The target is a bacterial transcriptional regulator of the ArsR family.

Target sequence: MAHLDRVFHSLSDGTRRAIIAQLACGPASISDLAQRHHMALPSFMKHIRVLEESEIVVSRKTGRVRMCELRPDALTAAQGWLEQERRIWETRLNQLDAFVETLAAKENTRGHK

Starting nanobody, numbered sequentially along its chain: EVQLVESGGGLVQAGGSLRLSCAASGFTFPIELMTWYRQAPGKEREWVAAILYDGIINYADSVKGRFTISRDNSKNTVYLQMNSLKPEDTAVYYCNVEEEDDDGNVYEYWGQGTQVTVSS

The predicted pose of the binder on its target:
């Protein structure tokens, strides 16, 4: 529960979604990521930290370079929750469709006597 | 305990130059991010420039091309070379550093500030 909350919090910001999209293409340095975003470096680093705390991104320092990449299965929990909720919604719509068809059939039989 | 010593402020005429320094001591872990902020009287503190340990830099638009940030990691010192100074640059300039431990926890420290006054 706390992990899923952190993942959705991370995804609720456009800058963080853009960082995720960049990293979906492969690992990148902090400098590569920061250059694409029009913001103060301290603010950008806070976004990276939020992504790391939610376990969506991992970074490693090798000498003077900090490289970032997406964790495997980073979005699996959020995807699973969304798919479960979508399936519930579809079930309710199918139940409603079946009920409406029952009402339509009853009206048709009224007219034939 | 981490201590930040800022220096280099003063009074200068428009078009002049100043170089600010901020020396950090007493830290346990590498200082990842060093940043300069400034605050003019009656205004909110604003970001000026930042530099990461690996040398990645960015600047506020208002100072690009005039200010240069640098750091000496062996001395844990950050510098701000301010050229082509304008009266609008008049402010107290603050050094800010972020220390990051082995677990990824970040600790933030502020200097006391150094006054820069640019006369017309």
């Amino acid at each position: 529960m706390a992990h899923l909350d952190r993942v959705f919090h991370s995804l609720s910001d456009g800058t963080r979604r853009a960082i995720i999209a960049q990293l979906a293409c492969g690992p990148a340095s902090i400098s590569d990521l920061a250059q694409r975003h029009h913001m103060a470096l301290p603010s950008f680093m806070k976004h990276i930290r939020v992504l790391e705390e939610s376990e969506i991104v991992v970074s490693r320092k090798t000498g003077r370079v900090r490289m970032c990449e997406l964790r495997p299965d980073a979005l699996t929990a959020a995807q699973g929750w969304l798919e479960q909720e979508r399936r519930i919604w579809e079930t309710r719509l199918n139940q409603l469709d079946a009920f409406v068809e029952t009402l339509a059939a009853k009206e048709n039989t009224r007219g034939h006597k | 305990e981490v201590q930040l010593v800022e220096s280099g402020g003063g009074l200068v005429q428009a078009g002049g130059s100043l170089r600010l320094s901020c020396a950090a001591s007493g830290f346990t872990f590498p200082i990842e991010l060093m940043t300069w902020y400034r605050q003019a009287p009656g205004k909110e503190r604003e970001w000026v420039a930042a530099i990461l340990y690996d040398g990645i830099i960015n600047y506020a638009d208002s100072v690009k091309g005039r200010f240069t940030i640098s750091r000496d990691n062996s001395k844990n010192t950050v510098y701000l070379q301010m050229n082509s100074l304008k009266p609008e640059d008049t402010a107290v300039y603050y050094c800010n550093v972020e220390e990051e431990d082995d677990d990824g926890n970040v600790y933030e420290y502020w200097g006391q500030g150094t006054q820069v006054t640019v006369s017309s």

All structures and effects on binding described here come from computation, not from measurement.

The first design changes Glu100 to Arg in the binder's CDR3, which is predicted to improve binding. The glutamate formed a salt bridge with target Arg66. The arginine pairs with target Glu52 instead and lies against Arg66 despite their like charges. Elsewhere, binder Tyr53 gains contact with target Arg64, and binder Glu32 loses its bridge to target Lys61. This design becomes the running best.

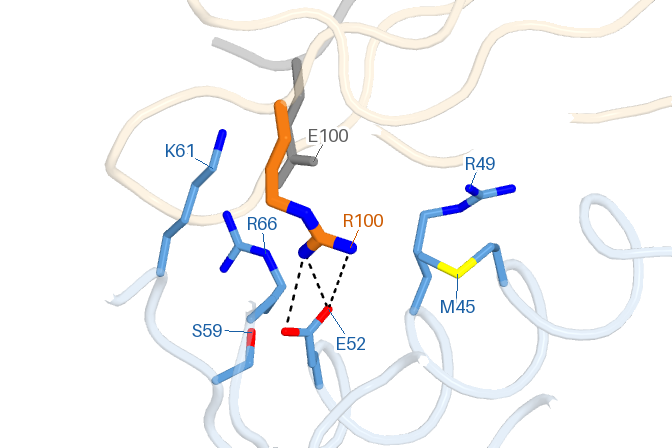
Glu100 to Arg near target Glu52 and Arg66, with the old side chain gray, the new one orange and target residues blue. In every panel, a dashed line is a polar contact in that particular model; some don't hold up in repeat predictions, and the text doesn't count them.

Ile56 to Met, in CDR2, is predicted to improve binding further. Isoleucine touched only target Ser31, whereas methionine also reaches Ala34, Gln35 and Leu41. A longer, flexible side chain probably covers this helical surface better. Met56 joins Arg100 in the running best.

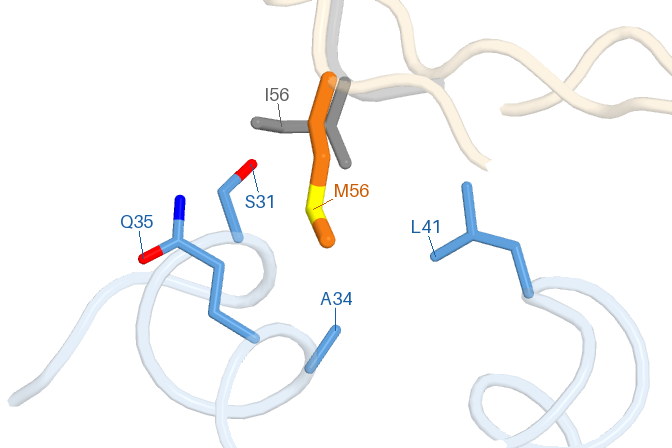
Ile56 to Met beside target Ser31, Ala34, Gln35 and Leu41.

Also in CDR2, Leu52 to Asn is predicted to impair binding greatly. Asparagine still meets target Leu41, but offers a polar amide to a hydrocarbon side chain, probably a poor match. Binder residues 54, 56 and 100 each lose a contact as well. Leu52 stays.

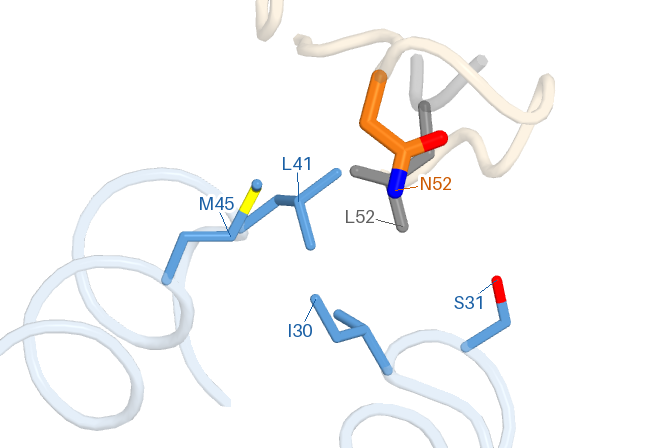
Leu52 to Asn with target Ile30, Ser31, Leu41 and Met45.

With Leu33 to Lys in CDR1, the prediction is that binding is severely impaired. Leucine rests on target Leu41 and Pro42, while the lysine variant yields no reliable model of the complex. Burying a charge against these nonpolar residues is likely to be costly, and the change is dropped.

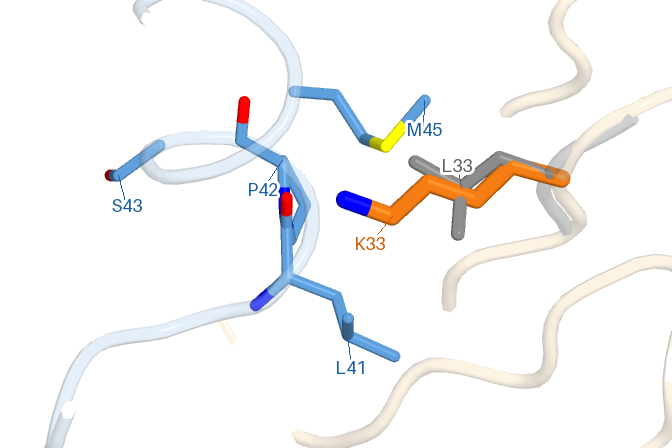
Leu33 to Lys, laid onto the earlier design's pose, near target Leu41, Pro42 and Met45.

Leu33 to Phe is also predicted to impair binding greatly. The ring keeps both of leucine's partners and adds target Met45, but binder Thr35, Leu52 and Asp54 lose their contacts with target Pro42, Leu41 and Arg64, respectively. The extra bulk seems to lift its neighbors away, so a nonpolar character alone is not enough. Leucine is retained.

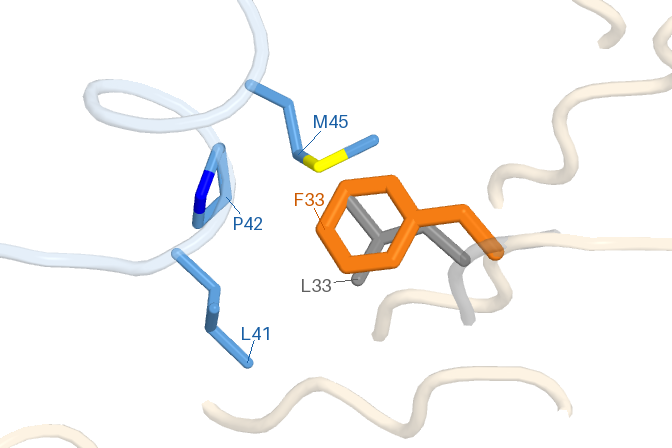
Leu33 to Phe against target Leu41, Pro42 and Met45.

Changing Asn58 to Glu in CDR2 is predicted to impair binding sharply. Asparagine hydrogen-bonds to the backbone of target Met39 and leans on Leu41. No dependable pose emerges with glutamate, which is longer, charged and unable to donate a hydrogen bond as the amide can. The running best keeps Asn58.

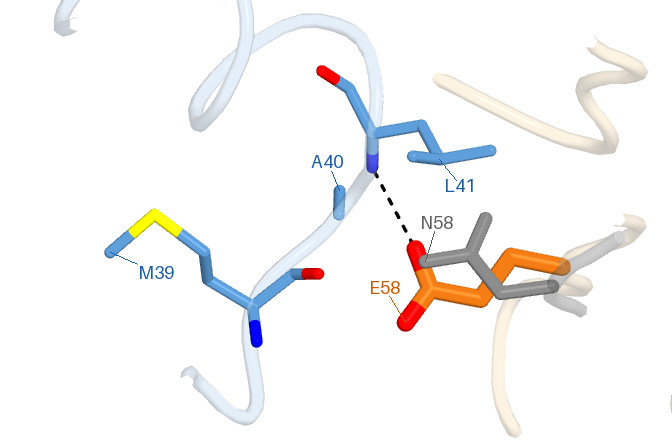
Asn58 to Glu beside target Met39, Ala40 and Leu41.

Arg100 to Glu restores the starting residue in CDR3 and is predicted to impair binding. The salt bridge to target Arg66 returns, as does that between binder Glu32 and target Lys61, but Glu100 now sits near the like charge of target Glu52. Both directions of this swap suggest that pairing with Glu52 is the better arrangement, so Arg100 remains.

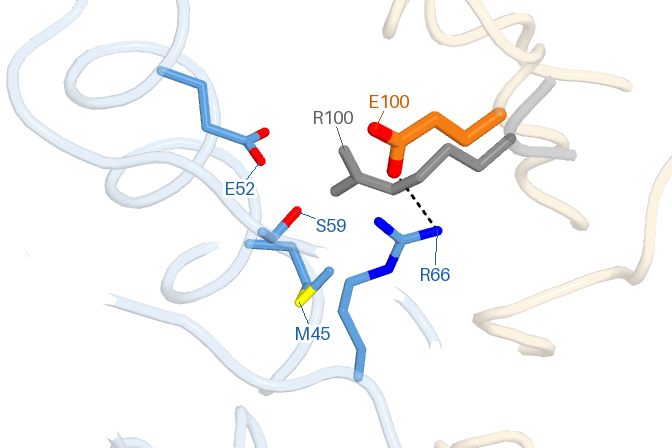
Arg100 to Glu between target Glu52 and Arg66.

For Leu52 to Asp in CDR2, a large impairment of binding is predicted. Leucine's contact with target Leu41 has no counterpart to inspect, because the variant cannot be placed with confidence. Together with the asparagine result, this suggests that the site needs a nonpolar side chain. The change is discarded.

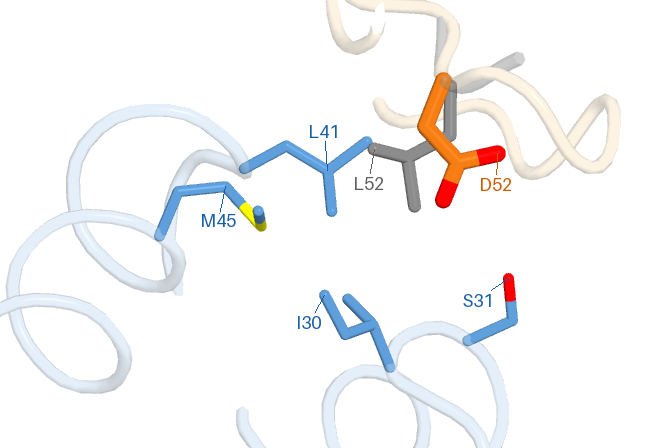
Leu52 to Asp, laid onto the earlier design's pose, near target Leu41 and Met45.

The next design combines Leu33 to Phe in CDR1 with Tyr53 to Ser in CDR2, and is predicted to impair binding greatly. The original residues lay against target Leu41 and Pro42, and against Lys61 and Arg64, respectively; the variant has no trustworthy pose. Phe33 was already damaging alone, so little can be concluded about serine. Neither is kept.

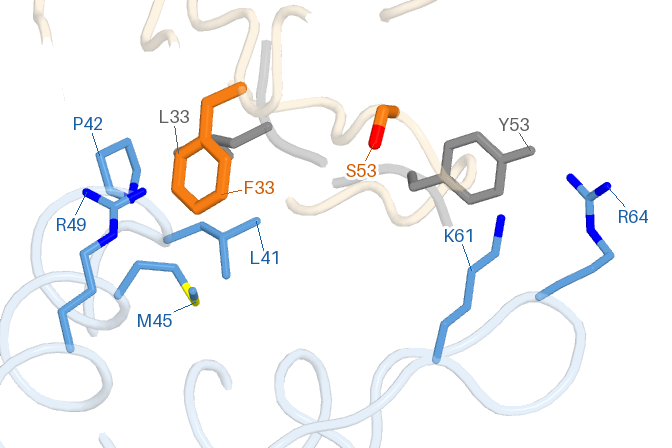
Leu33 to Phe and Tyr53 to Ser with target Leu41, Pro42, Lys61 and Arg64.

Thr35 to Ile, in CDR1, is predicted to impair binding. Both side chains touch target Pro42, and binder Leu33 even gains a contact with target Met45. The contacts do not explain the result, and threonine stays.

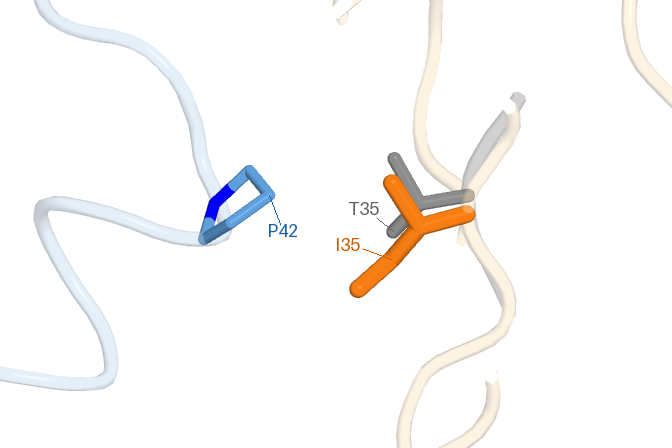
Thr35 to Ile beside target Pro42.

Together, Tyr53 to Phe in CDR2 and Val106 to Leu in CDR3 are predicted to impair binding. Without the hydroxyl, residue 53 keeps target Arg64 but loses Lys61, while leucine rests on target Arg49 as valine did. Binder Asp54 also slips off Arg64. Either change could be responsible, and both are set aside.

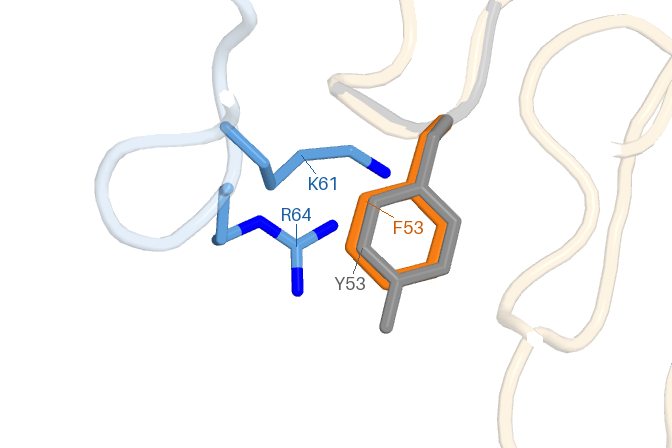
Tyr53 to Phe near target Lys61 and Arg64.

Leu33 to Glu in CDR1 is predicted to impair binding severely. As with lysine, no credible complex emerges. Charges of both signs have now failed in place of the leucine, which fits a need for nonpolar packing against target Leu41 and Pro42. The running best is unchanged.

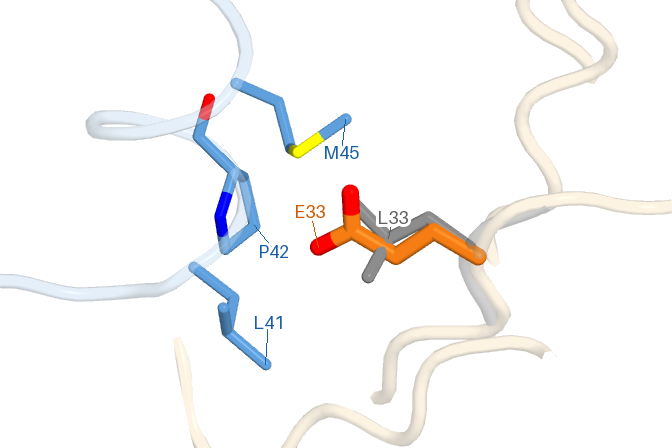
Leu33 to Glu, laid onto the earlier design's pose, near target Leu41, Pro42 and Met45.

Two CDR2 changes, Tyr53 to Glu and Ile57 to Ser, are jointly predicted to improve binding. Where tyrosine simply lay against target Lys61, glutamate forms a salt bridge, and it keeps the contact with target Arg64. Binder framework residue Asn73 now meets Arg64 too. Residue 57 only grazes target Leu41 before and after. The new charge pair is a plausible explanation, but neither change is tested alone. Both enter the running best.

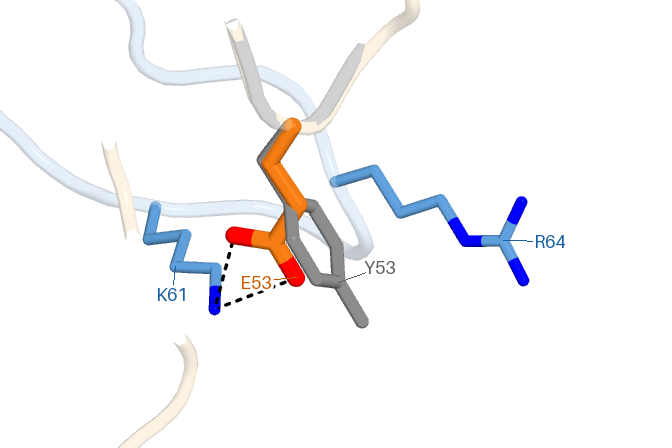
Tyr53 to Glu beside target Lys61 and Arg64.

Met56 to Trp in CDR2 is predicted to leave binding about the same. Tryptophan covers the same target residues: Ser31, Ala34, Gln35 and Leu41. Binder Leu52 gains contacts with target Ile30 and Ser31, while binder Asn58 loses a hydrogen bond to the Leu41 backbone, and these effects may offset each other. Methionine is kept.

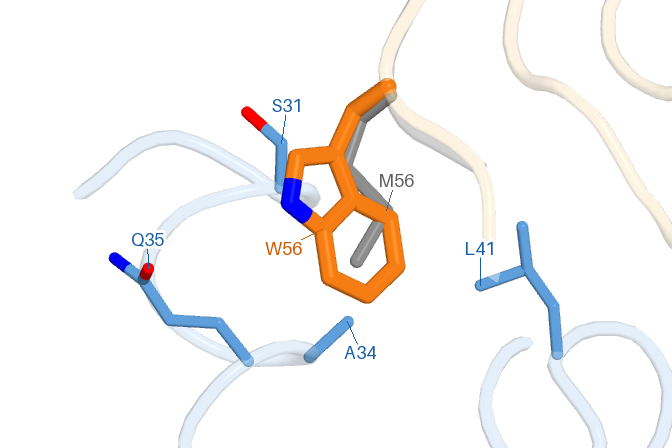
Met56 to Trp over target Ser31, Ala34, Gln35 and Leu41.

Pairing Asp54 to Leu in CDR2 with Glu98 to Asp in CDR3 is predicted to impair binding. Leucine touches target Arg64 and Val65 but cannot make aspartate's hydrogen bond to target Ser31, and binder Glu53 and Asn73 lose contact with Arg64. The shorter Asp98 still bridges to target Arg49. The lost polar contact may matter, although the two effects cannot be separated. Neither change is adopted.

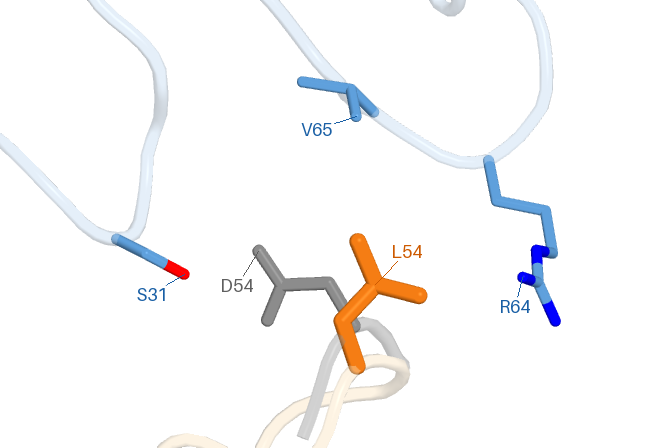
Asp54 to Leu near target Ser31, Arg64 and Val65.

When Leu33 to Ile in CDR1 accompanies Leu52 to Trp in CDR2, binding is predicted to be greatly impaired. Isoleucine trades target Leu41 and Pro42 for Met45. Tryptophan keeps Leu41 and Met45 and adds Ile30 and Ser31, while binder Asn58 loses its bond to the Leu41 backbone. The altered shapes appear to disturb the central fit, though neither can be blamed individually. Both leucines stay.

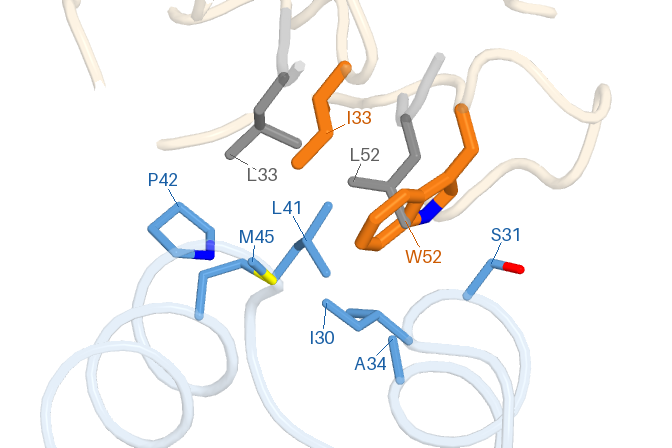
Leu52 to Trp and Leu33 to Ile with target Ile30, Ser31, Leu41, Pro42 and Met45.

Ala50 to Val in CDR2 is predicted to impair binding greatly. Alanine's methyl group fits against target Leu41 and Pro42, and the valine variant gives no convincing pose. There is probably no room for two more carbons, so alanine remains.

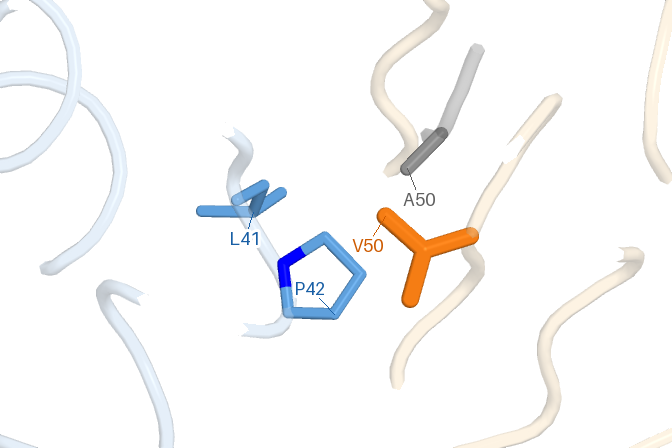
Ala50 to Val against target Leu41 and Pro42.

Little difference in binding is predicted for Asp54 to Glu in CDR2. The longer acid preserves the hydrogen bond to target Ser31, exchanges contact with Arg64 for Val65, and bonds to the backbone of Arg66. Either acid appears to suit this position, and the running best keeps aspartate.

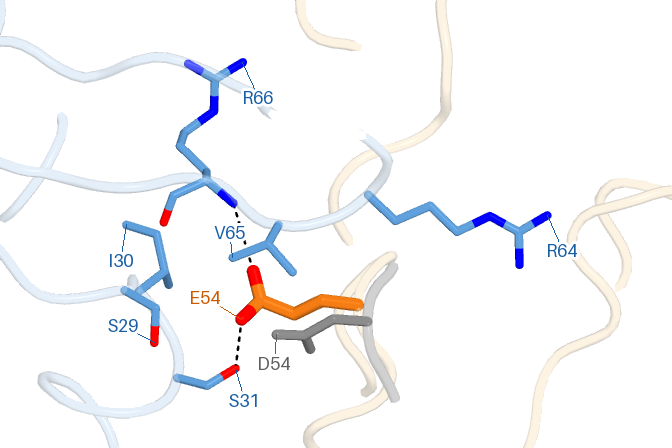
Asp54 to Glu near target Ser31, Arg64, Val65 and Arg66.

Ser57 to Asp, also in CDR2, is predicted to have essentially no effect on binding. Both residues only brush target Leu41, which probably explains why the added charge matters so little. Serine stays.

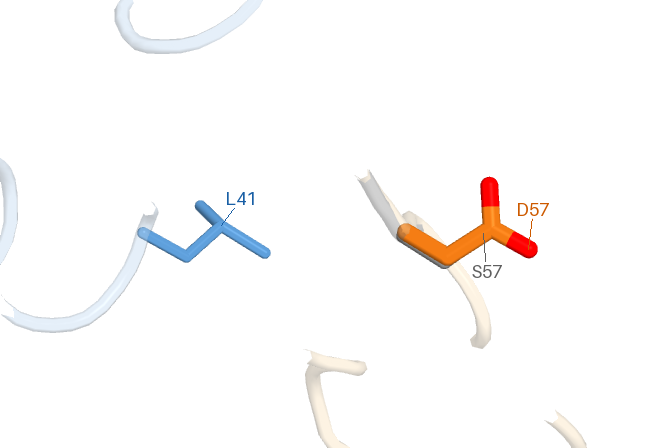
Ser57 to Asp near target Leu41.

The best design overall carries Tyr53 to Glu, Ile56 to Met, Ile57 to Ser and Glu100 to Arg. It has a confidently modelled interface and is predicted to bind far better than the starting nanobody.

Final sequence: EVQLVESGGGLVQAGGSLRLSCAASGFTFPIELMTWYRQAPGKEREWVAAILEDGMSNYADSVKGRFTISRDNSKNTVYLQMNSLKPEDTAVYYCNVEERDDDGNVYEYWGQGTQVTVSS

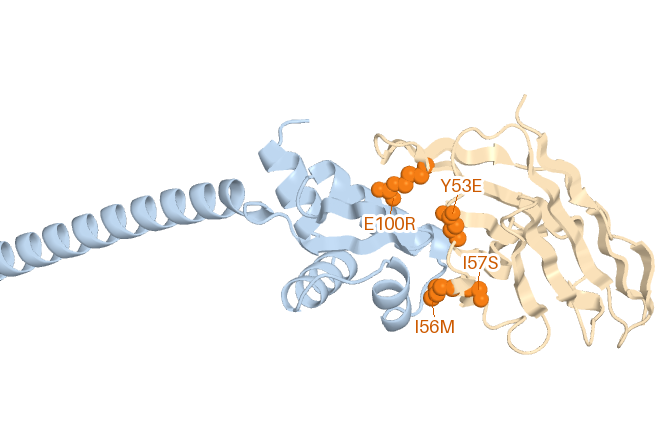
The whole final complex, with the target pale blue, the binder pale orange and side chains that differ from the start as orange spheres.

The predictions favor a closely fitted, largely nonpolar center around target Leu41 and Pro42. In the binder this means leucines at 33 and 52, a small alanine at 50 and threonine at 35, with framework Trp47 alongside and Asn58 bonding to the target backbone. Charge at 33, 52 or 58, a polar amide at 52, and added bulk at 33, 35 or 50 are all best avoided.

Around that center, the predictions favor reach and complementary charge. Methionine or tryptophan at binder position 56 spans target Ser31, Ala34 and Gln35, and either acid at 54 bonds to Ser31. Binder Arg100 pairs with target Glu52, while binder Glu32, Glu53 and Glu98 meet the target's basic Arg49, Lys61 and Arg66, although the individual worth of these acids is untested. Position 57 accepts serine or aspartate. Extra contacts appear worthwhile only when the fit around Leu41 and Pro42 is preserved.